# Editing a minibinder against an archaeal DUF552 protein

The target is a DUF552 domain-containing protein from a Candidatus Bathyarchaeota archaeon.

Target sequence: MNEVESKRILSKLQRKYPKKDGWAIQPREGKDKKKPDYLVERRNEANALERVVVDARPLKRITDKDVTRLNTFARNMAGGRSRILGKVFAVPNGVNAEELPKGIIVLFYEPDAPIVETPQIEAVAV

Starting binder sequence: DEEYRRNARRYLRFEAAYRRLMRRRRASLAEIQALADEAYALGDYFFTNKPPRNPRDRRRLERYLDGAQERLSEIERRLVEERRRERRRRGRRR

Co-folded model of the target and the binder:
Amino acid sequence: MNEVESKRILSKLQRKYPKKDGWAIQPREGKDKKKPDYLVERRNEANALERVVVDARPLKRITDKDVTRLNTFARNMAGGRSRILGKVFAVPNGVNAEELPKGIIVLFYEPDAPIVETPQIEAVAV
Amino acid sequence: DEEYRRNARRYLRFEAAYRRLMRRRRASLAEIQALADEAYALGDYFFTNKPPRNPRDRRRLERYLDGAQERLSEIERRLVEERRRERRRRGRRR
Repeated sequence: MNEVESKRILSKLQRKYPKKDGWAIQPREGKDKKKPDYLVERRNEANALERVVVDARPLKRITDKDVTRLNTFARNMAGGRSRILGKVFAVPNGVNAEELPKGIIVLFYEPDAPIVETPQIEAVAV
Repeated sequence: DEEYRRNARRYLRFEAAYRRLMRRRRASLAEIQALADEAYALGDYFFTNKPPRNPRDRRRLERYLDGAQERLSEIERRLVEERRRERRRRGRRR
């Protein structure tokens, strides 16, 4: 996932989970594959954590393995005085989001399309 | 399936405890927090685990998840209310 797509996903997350409502959006640092791509969290008035896990891989379709992975992220972020309020796939526009289990939210973003250049063939030079 | 059945029974015990506590005019912060902690654990279990294969059990799990989440919201409101009452009894303004 490139920086343009990351900015588009972050913008969508900021719109759904605004800072003015207490939300902090934490991109995954490093390469810990047990953590979600984004963790969205805040503290509520009862001093409990409210958390949303976000899987932002550019999937072509959402499979049962992808759902299992998202549930694993949620389990890793569960525990203590916390609520998992959401499980989110951030996927490119056009990905089929029908028939997903209850509690899964899909955020669609515009992918960064490759620039289509007129082919400049250097084959004669090779 | 066996872990699911254990947690389903745990939910029923929680629901009974919830009804008993929330009918009372007075409950300590510790009692309310313990009930909340049970609801957090149940909500985490039902929301983060693979649903049962049996459709009847899936529907029950969904009801229990909704019930745990809704009741937890009420317990949290009660916690905040009782904390405010404790502060007023002490008469402090901070």

All structures and binding changes described here come from computational predictions, and none is measured.

## Step 1: Q33W and E76N

Binder Gln33, in helix 2, rests against target Arg81. Binder Glu76, in helix 3, forms a salt bridge with target Arg83, hydrogen-bonds to target Asn44 and contacts target Ala46, close to the like charge of target Glu50. The variant's predicted affinity is far lower than that of the starting binder, which remains the working design. No reliable complex emerges. Losing the salt bridge is a plausible cause, but the bulky tryptophan may also contribute.

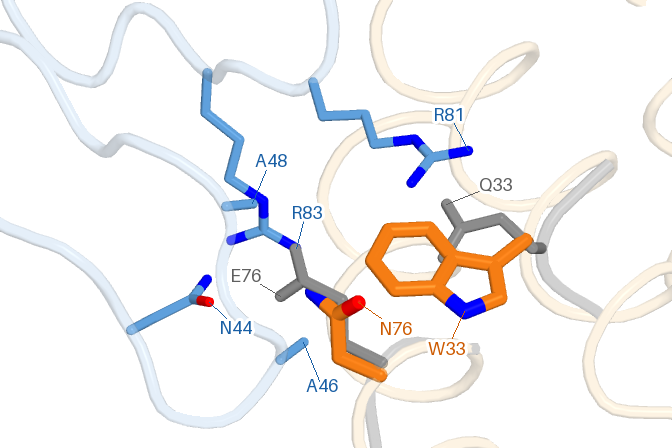
Q33W and E76N overlaid on the earlier pose near target Asn44, Arg81 and Arg83, with old side chains gray, new ones orange and target residues blue. Only one of the repeated predictions is pictured each time, with dashes for its possible hydrogen bonds; the text counts only contacts that most of the models share.

## Step 2: F47Y

Binder Phe47, in helix 2, lies against the target stretch from Ile84 to Lys87 and against Gly103, and its backbone hydrogen-bonds to Lys87. Set against the working design, the variant is a weaker predicted binder and is dropped. The tyrosine keeps contact with target Ile84 and Lys87 and reaches target Ala74, but loses the other contacts and the backbone hydrogen bond. Binder Thr48 also loses target Ala74. The added hydroxyl probably keeps the ring from settling in its original place.

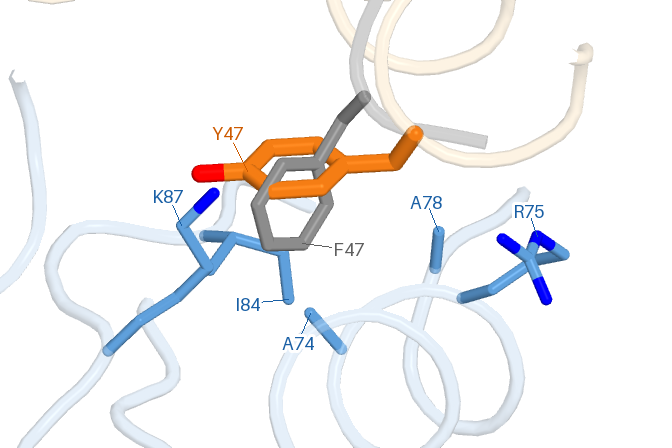
F47Y near target Ala74, Ile84 and Lys87, with the old binder overlaid on the new pose.

## Step 3: Y40Q and N49L

Binder Tyr40, in helix 2, contacts target Ala48, Arg81, Ser82 and Arg83, while the binder's loop residue Asn49 only grazes target Arg75. With these edits, binding is expected to fall sharply, and neither is kept. The model cannot place the variant with confidence. Loss of the broad aromatic surface is the likelier cause, although the edits are not separated.

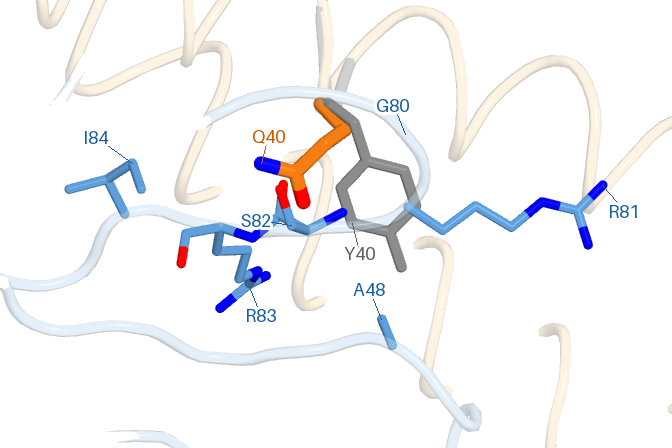
Y40Q overlaid on the earlier pose, near target Ala48 and Arg81 to Arg83.

## Step 4: L72P

Binder Leu72, in helix 3, sits against target Arg83. Edited this way, the binder is predicted to bind more strongly, and it becomes the working design. Pro72 still contacts target Arg83, while binder Tyr40 loses its contact with target Ser82. These contacts do not explain the gain. Proline usually disturbs a helix, so a local change in backbone shape is one possibility.

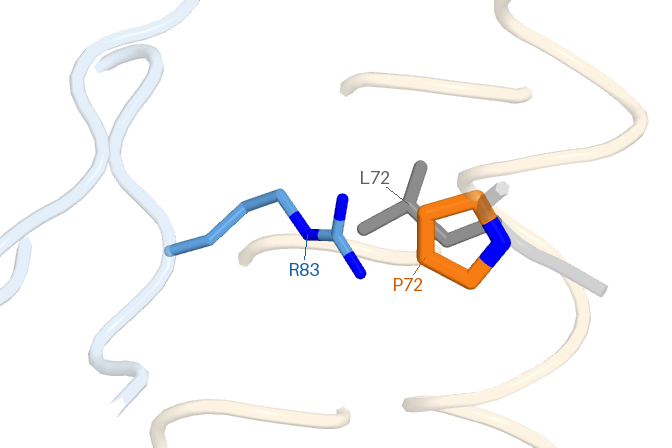
L72P beside target Arg83.

## Step 5: T48D

Binder Thr48, in helix 2, contacts the target helix at Ala74 and Arg75, with a backbone hydrogen bond to Arg75. The variant's affinity appears far lower in the model, so threonine stays. No dependable pose is found. Although aspartate might seem suited to a neighboring arginine, this close-fitting site probably needs threonine's compact, uncharged shape.

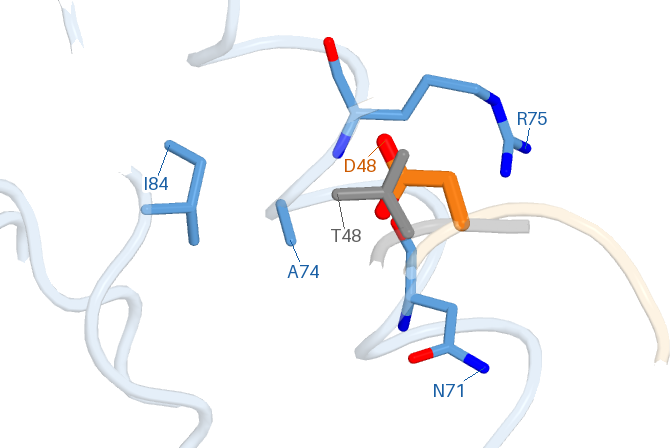
T48D overlaid on the earlier pose, near target Asn71, Ala74 and Arg75.

## Step 6: D37W and V80M

Binder Asp37, in helix 2, forms a salt bridge with target Arg81, and binder Val80, in helix 3, meets the target loop at Glu45 and Ala46. The variant is a much weaker predicted binder than the working design and is discarded. Its placement is uncertain. The edits remove a charge pair and enlarge both side chains, and either effect could be responsible.

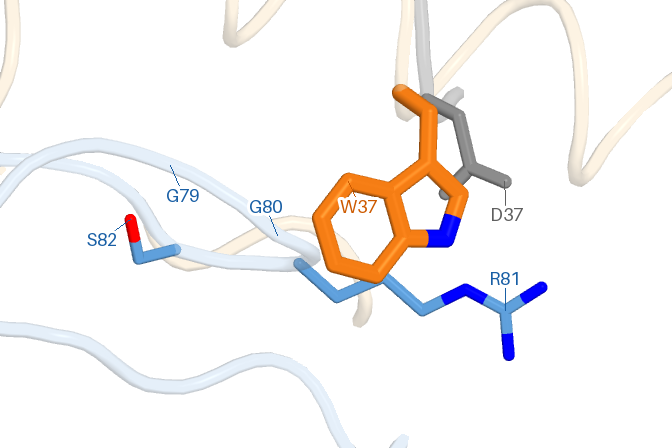
D37W overlaid on the earlier pose, near target Gly79 to Ser82.

## Step 7: F47Y and E76D

Binder Phe47 covers target Ile84 to Lys87 and Gly103, while binder Glu76 links target Asn44 and Arg83. If both are edited, predicted binding drops steeply, so the working design stands. No trustworthy complex results. F47Y alone brings a milder predicted loss in step 2, before L72P, which suggests that the shorter aspartate adds a cost despite keeping the charge.

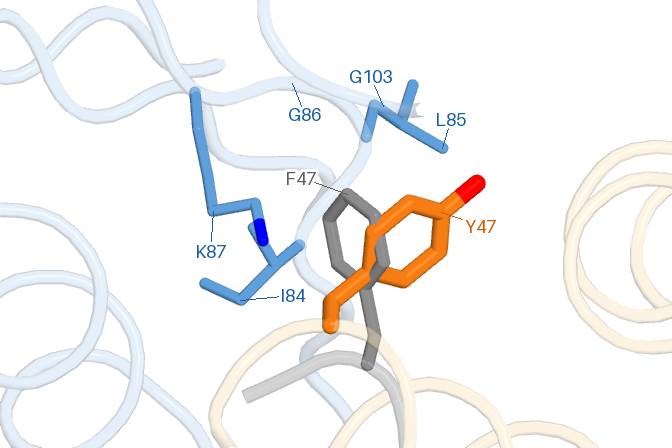
F47Y beside target Ile84 to Lys87 and Gly103.

## Step 8: Q69M and R83Y

Both positions are in binder helix 3. Gln69 makes a backbone hydrogen bond with target Arg83, and the binder's own Arg83 lightly brushes target Glu45 and Ala46. The edited binder is expected to bind far less strongly and is not retained. It has no well-defined pose, and the modest original contacts do not explain so large a loss.

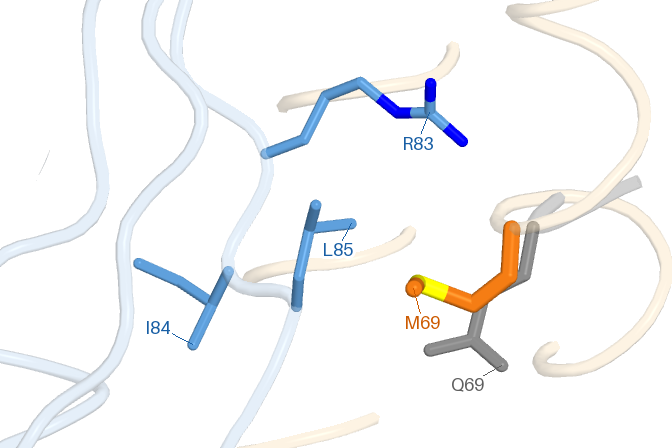
Q69M overlaid on the earlier pose, near target Arg83, Ile84 and Leu85.

## Step 9: E76Q

Binder Glu76 holds its salt bridge to target Arg83 and its hydrogen bond to target Asn44. Compared with the working design, the variant has a much lower computed affinity, and glutamate is kept. The complex is no longer reliably predicted. Glutamine has nearly the same shape but no charge, so the salt bridge appears to matter more than any repulsion from target Glu50. Step 7 hints that reach matters too.

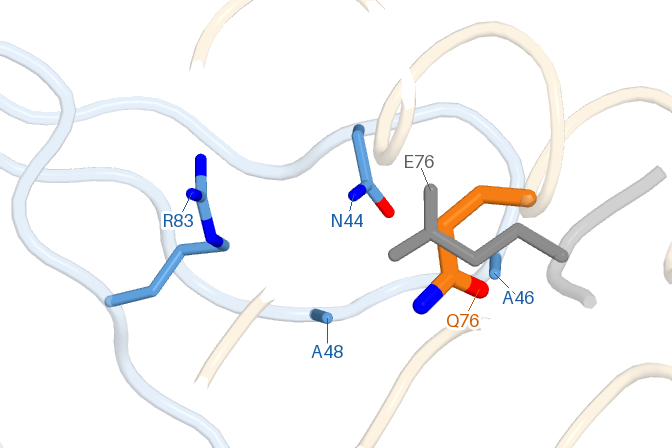
E76Q among target Asn44, Ala46, Ala48 and Arg83.

## Step 10: Y40D and V80N

Binder Tyr40 now lies against target Ala48, Arg81 and Arg83, and binder Val80 against target Glu45 and Ala46. The variant is modelled as a far weaker binder and is set aside. No convincing pose remains. Both edits put small polar groups in place of packing surfaces, and a negative charge near the arginines apparently cannot make up for that.

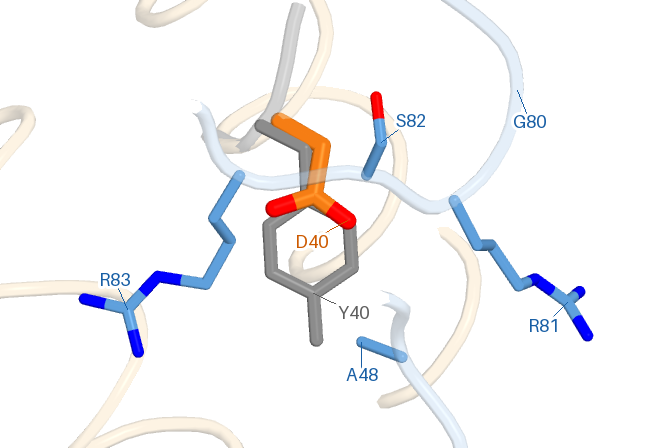
Y40D overlaid on the earlier pose, near target Ala48, Arg81 and Arg83.

## Step 11: D37T and F47Y

Binder Asp37 pairs with target Arg81, and binder Phe47 lies along target Ile84 to Lys87. Applying the two edits lowers predicted binding greatly, and neither is carried forward. The model settles on no reliable arrangement. The loss exceeds that of F47Y alone in the starting binder, so removing the salt bridge may add to it.

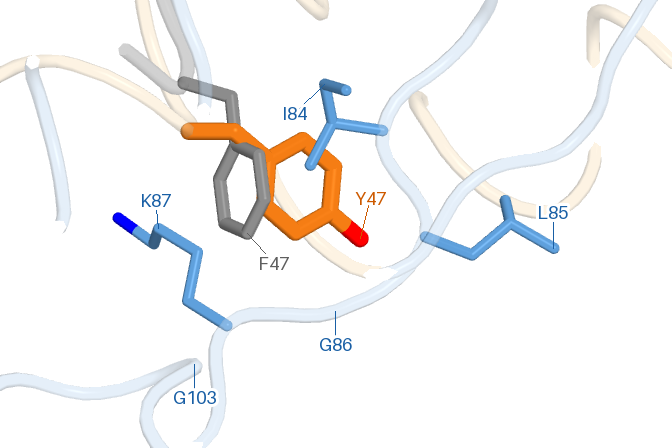
F47Y next to target Ile84 to Lys87 and Gly103.

## Step 12: F47D and L79F

Binder Phe47 contacts target Ile84 to Lys87 and Gly103, whereas binder Leu79, in helix 3, only skims target Ala46. With these edits the binder is predicted to bind much less strongly, leaving the working design unchanged. Its position on the target is unresolved. Aspartate probably cannot replace a ring on this largely nonpolar patch, even with Lys87 nearby, though L79F may share the blame.

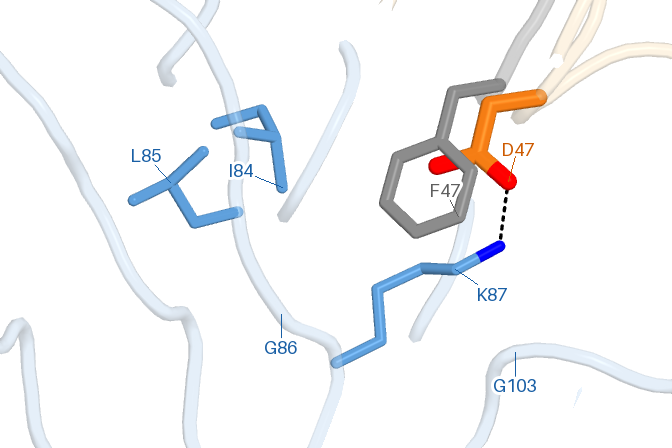
F47D beside target Ile84 to Lys87 and Gly103.

## Step 13: P72Y and E76W

Binder Pro72 touches target Arg83, and binder Glu76 engages that arginine along with target Asn44 and Ala46. The variant's predicted affinity is far below that of the working design, and it is dropped. No credible pose is obtained. Removing the charge at binder position 76 could suffice, as in step 9, so little can be inferred about tyrosine at position 72.

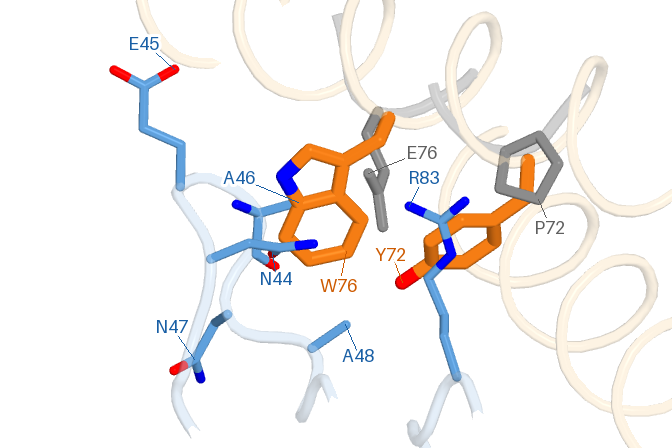
P72Y and E76W overlaid on the earlier pose, near target Asn44, Ala46 and Arg83.

## Step 14: E62Y and S73D

Both positions are in binder helix 3. In the working design, Glu62 has no persistent target contact and Ser73 only grazes target Arg83. The variant is a stronger predicted binder and becomes the working design. Tyr62 rests against target Lys102, Asp73 forms a salt bridge with target Arg83, and binder Glu76 gains packing against that arginine. A ring along the lysine's aliphatic chain and another carboxylate at the arginine could both help, but their shares are unknown.

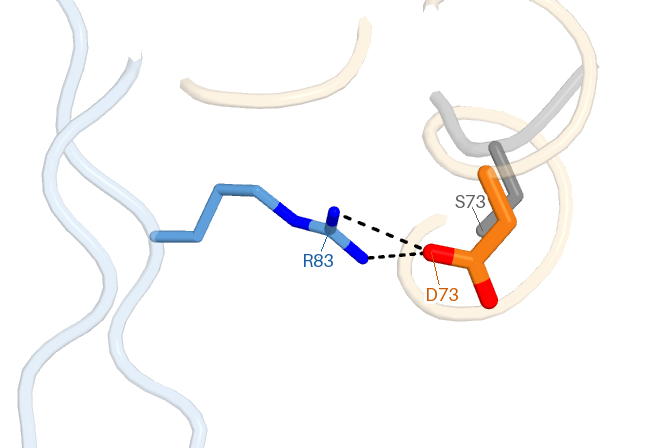
S73D beside target Arg83.

## Step 15: T48Y

Binder Thr48 sits against target Ala74 and Arg75 and hydrogen-bonds to the latter through its backbone. With tyrosine here, binding is expected to decline sharply, so the edit is not kept. The variant cannot be placed reliably. Together with T48D, this suggests a tight site that accepts neither a large ring nor a negative charge.

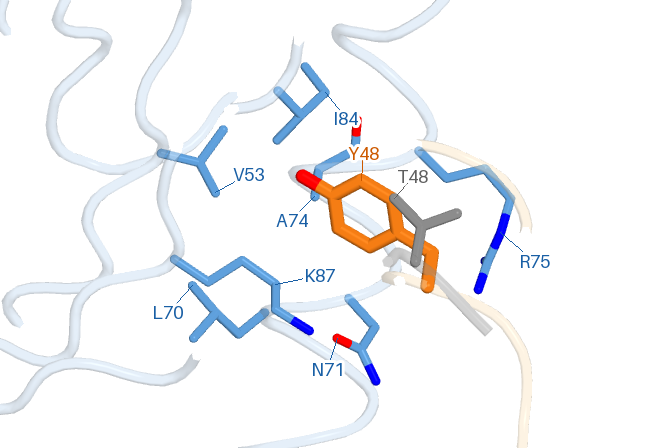
T48Y overlaid on the earlier pose, near target Ala74, Arg75, Ile84 and Lys87.

## Step 16: D44N and E74A

Binder Asp44, in helix 2, contacts target Ala78 and, in the working design, hydrogen-bonds to the backbone of target Ile84. Binder Glu74, in helix 3, has no lasting target contact. The edited binder is predicted to bind more strongly and becomes the working design.

Binder Asn44 keeps the aspartate's contacts and adds a hydrogen bond to the backbone of target Ser82, while binder Asp37 gains packing against target Arg81. The new alanine makes no steady target contact. An amide can both donate and accept hydrogen bonds, which plausibly suits exposed strand backbone, but the helix-favoring alanine may also contribute.

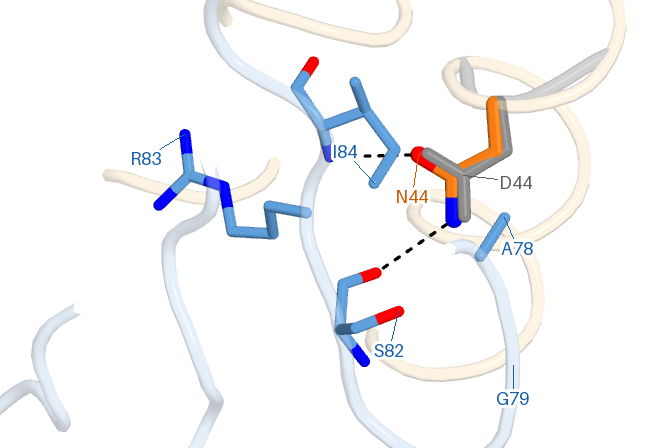
D44N near target Ala78, Ser82 and Ile84.

## Step 17: Y40E and N49S

Binder Tyr40 contacts target Ala48, Arg81 and Arg83, and binder Asn49 lies just within reach of target Arg75. The variant's computed affinity is much lower, and the working design is retained. No firm pose emerges. Glutamine, aspartate and glutamate at binder position 40 all accompany large predicted losses, pointing to a need for the ring, although each comes with a second edit.

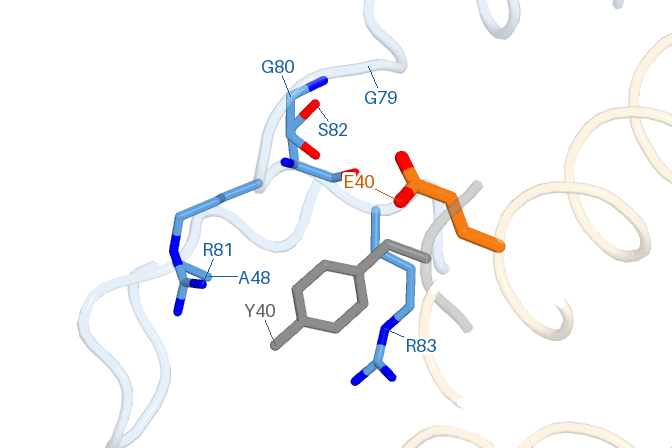
Y40E overlaid on the earlier pose, near target Ala48, Arg81 and Arg83.

## Step 18: Q33L and R92G

Binder Gln33 rests against target Arg81, while Arg92, in the binder's C-terminal tail, has no regular target contact. Set against the working design, the variant is a roughly equivalent predicted binder and is not adopted. Leu33 keeps the contact with target Arg81, and Gly92 makes no steady contact. Binder position 33 seems to supply packing that does not require an amide.

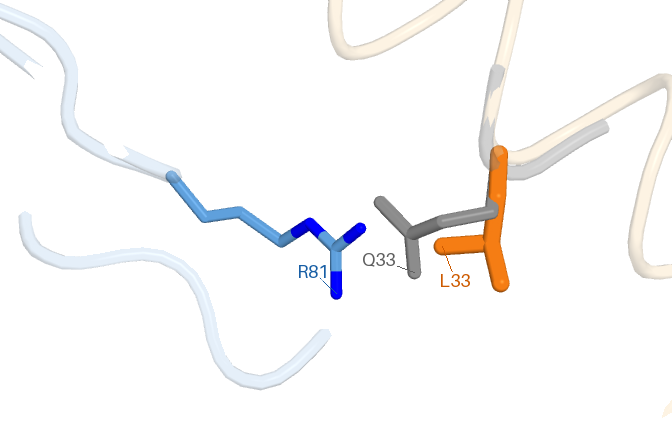
Q33L beside target Arg81.

## Step 19: Q33N and D73L

Binder Gln33 contacts target Arg81, and binder Asp73 forms a salt bridge with target Arg83. If these edits are applied, predicted binding falls by a large margin, and both are discarded. Asn33 hydrogen-bonds to target Arg81, but binder Asp37 loses its packing there, and Leu73 scarcely reaches target Arg83. The lost salt bridge is a likely cause, possibly compounded by looser packing around Arg81.

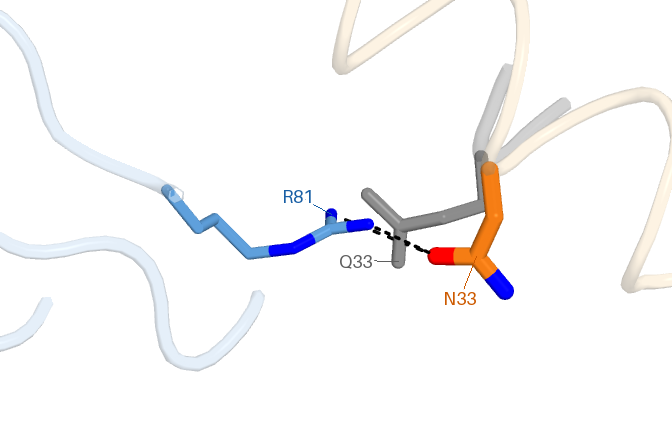
Q33N beside target Arg81.

## The final design

The best design carries D44N, E62Y, L72P, D73 from the edit S73D, and E74A. Its interface is modelled with confidence, and its predicted binding is far stronger than that of the starting binder.

Final sequence: DEEYRRNARRYLRFEAAYRRLMRRRRASLAEIQALADEAYALGNYFFTNKPPRNPRDRRRLYRYLDGAQERPDAIERRLVEERRRERRRRGRRR

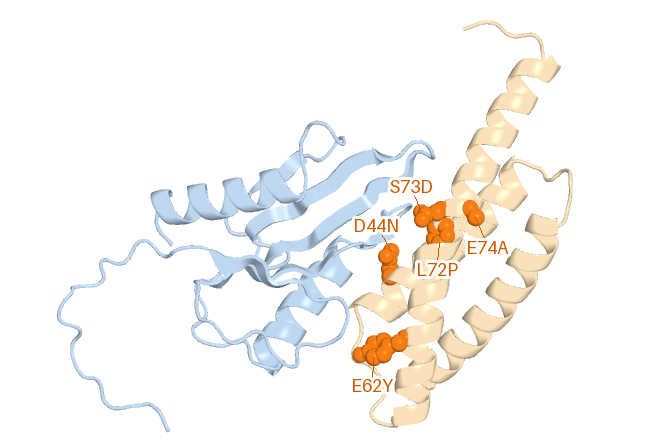
The final complex, with the target pale blue, the binder pale orange and side chains that differ from the start as orange spheres.

## What the target wants from a binder

The predictions favor acidic side chains facing the target's Arg81 and Arg83. Binder Glu76 and Asp73 pair with Arg83, and binder Asp37 with Arg81. Glu76 has the firmest support, since even glutamine brings a large predicted loss. Binder Pro72 beside Arg83 is also favored, for reasons the contacts leave unclear.

On binder helix 2, the predictions favor Phe47 on the patch formed by target Ile84 to Lys87 and Gly103, and compact Thr48 against target Ala74 and Arg75. Paired edits suggest keeping aromatic Tyr40 against the two arginines and using Asn44 to hydrogen-bond with the target's strand backbone. Toward the edges, binder Tyr62 and Asp66 meet target Lys102, binder Val80 meets target Glu45, and position 33 appears to accept glutamine or leucine.

The changes to avoid, by these predictions, are removing the salt bridges to the arginines, replacing the rings at binder positions 40 and 47 with polar side chains, adding a hydroxyl to Phe47, and putting bulk or negative charge at position 48.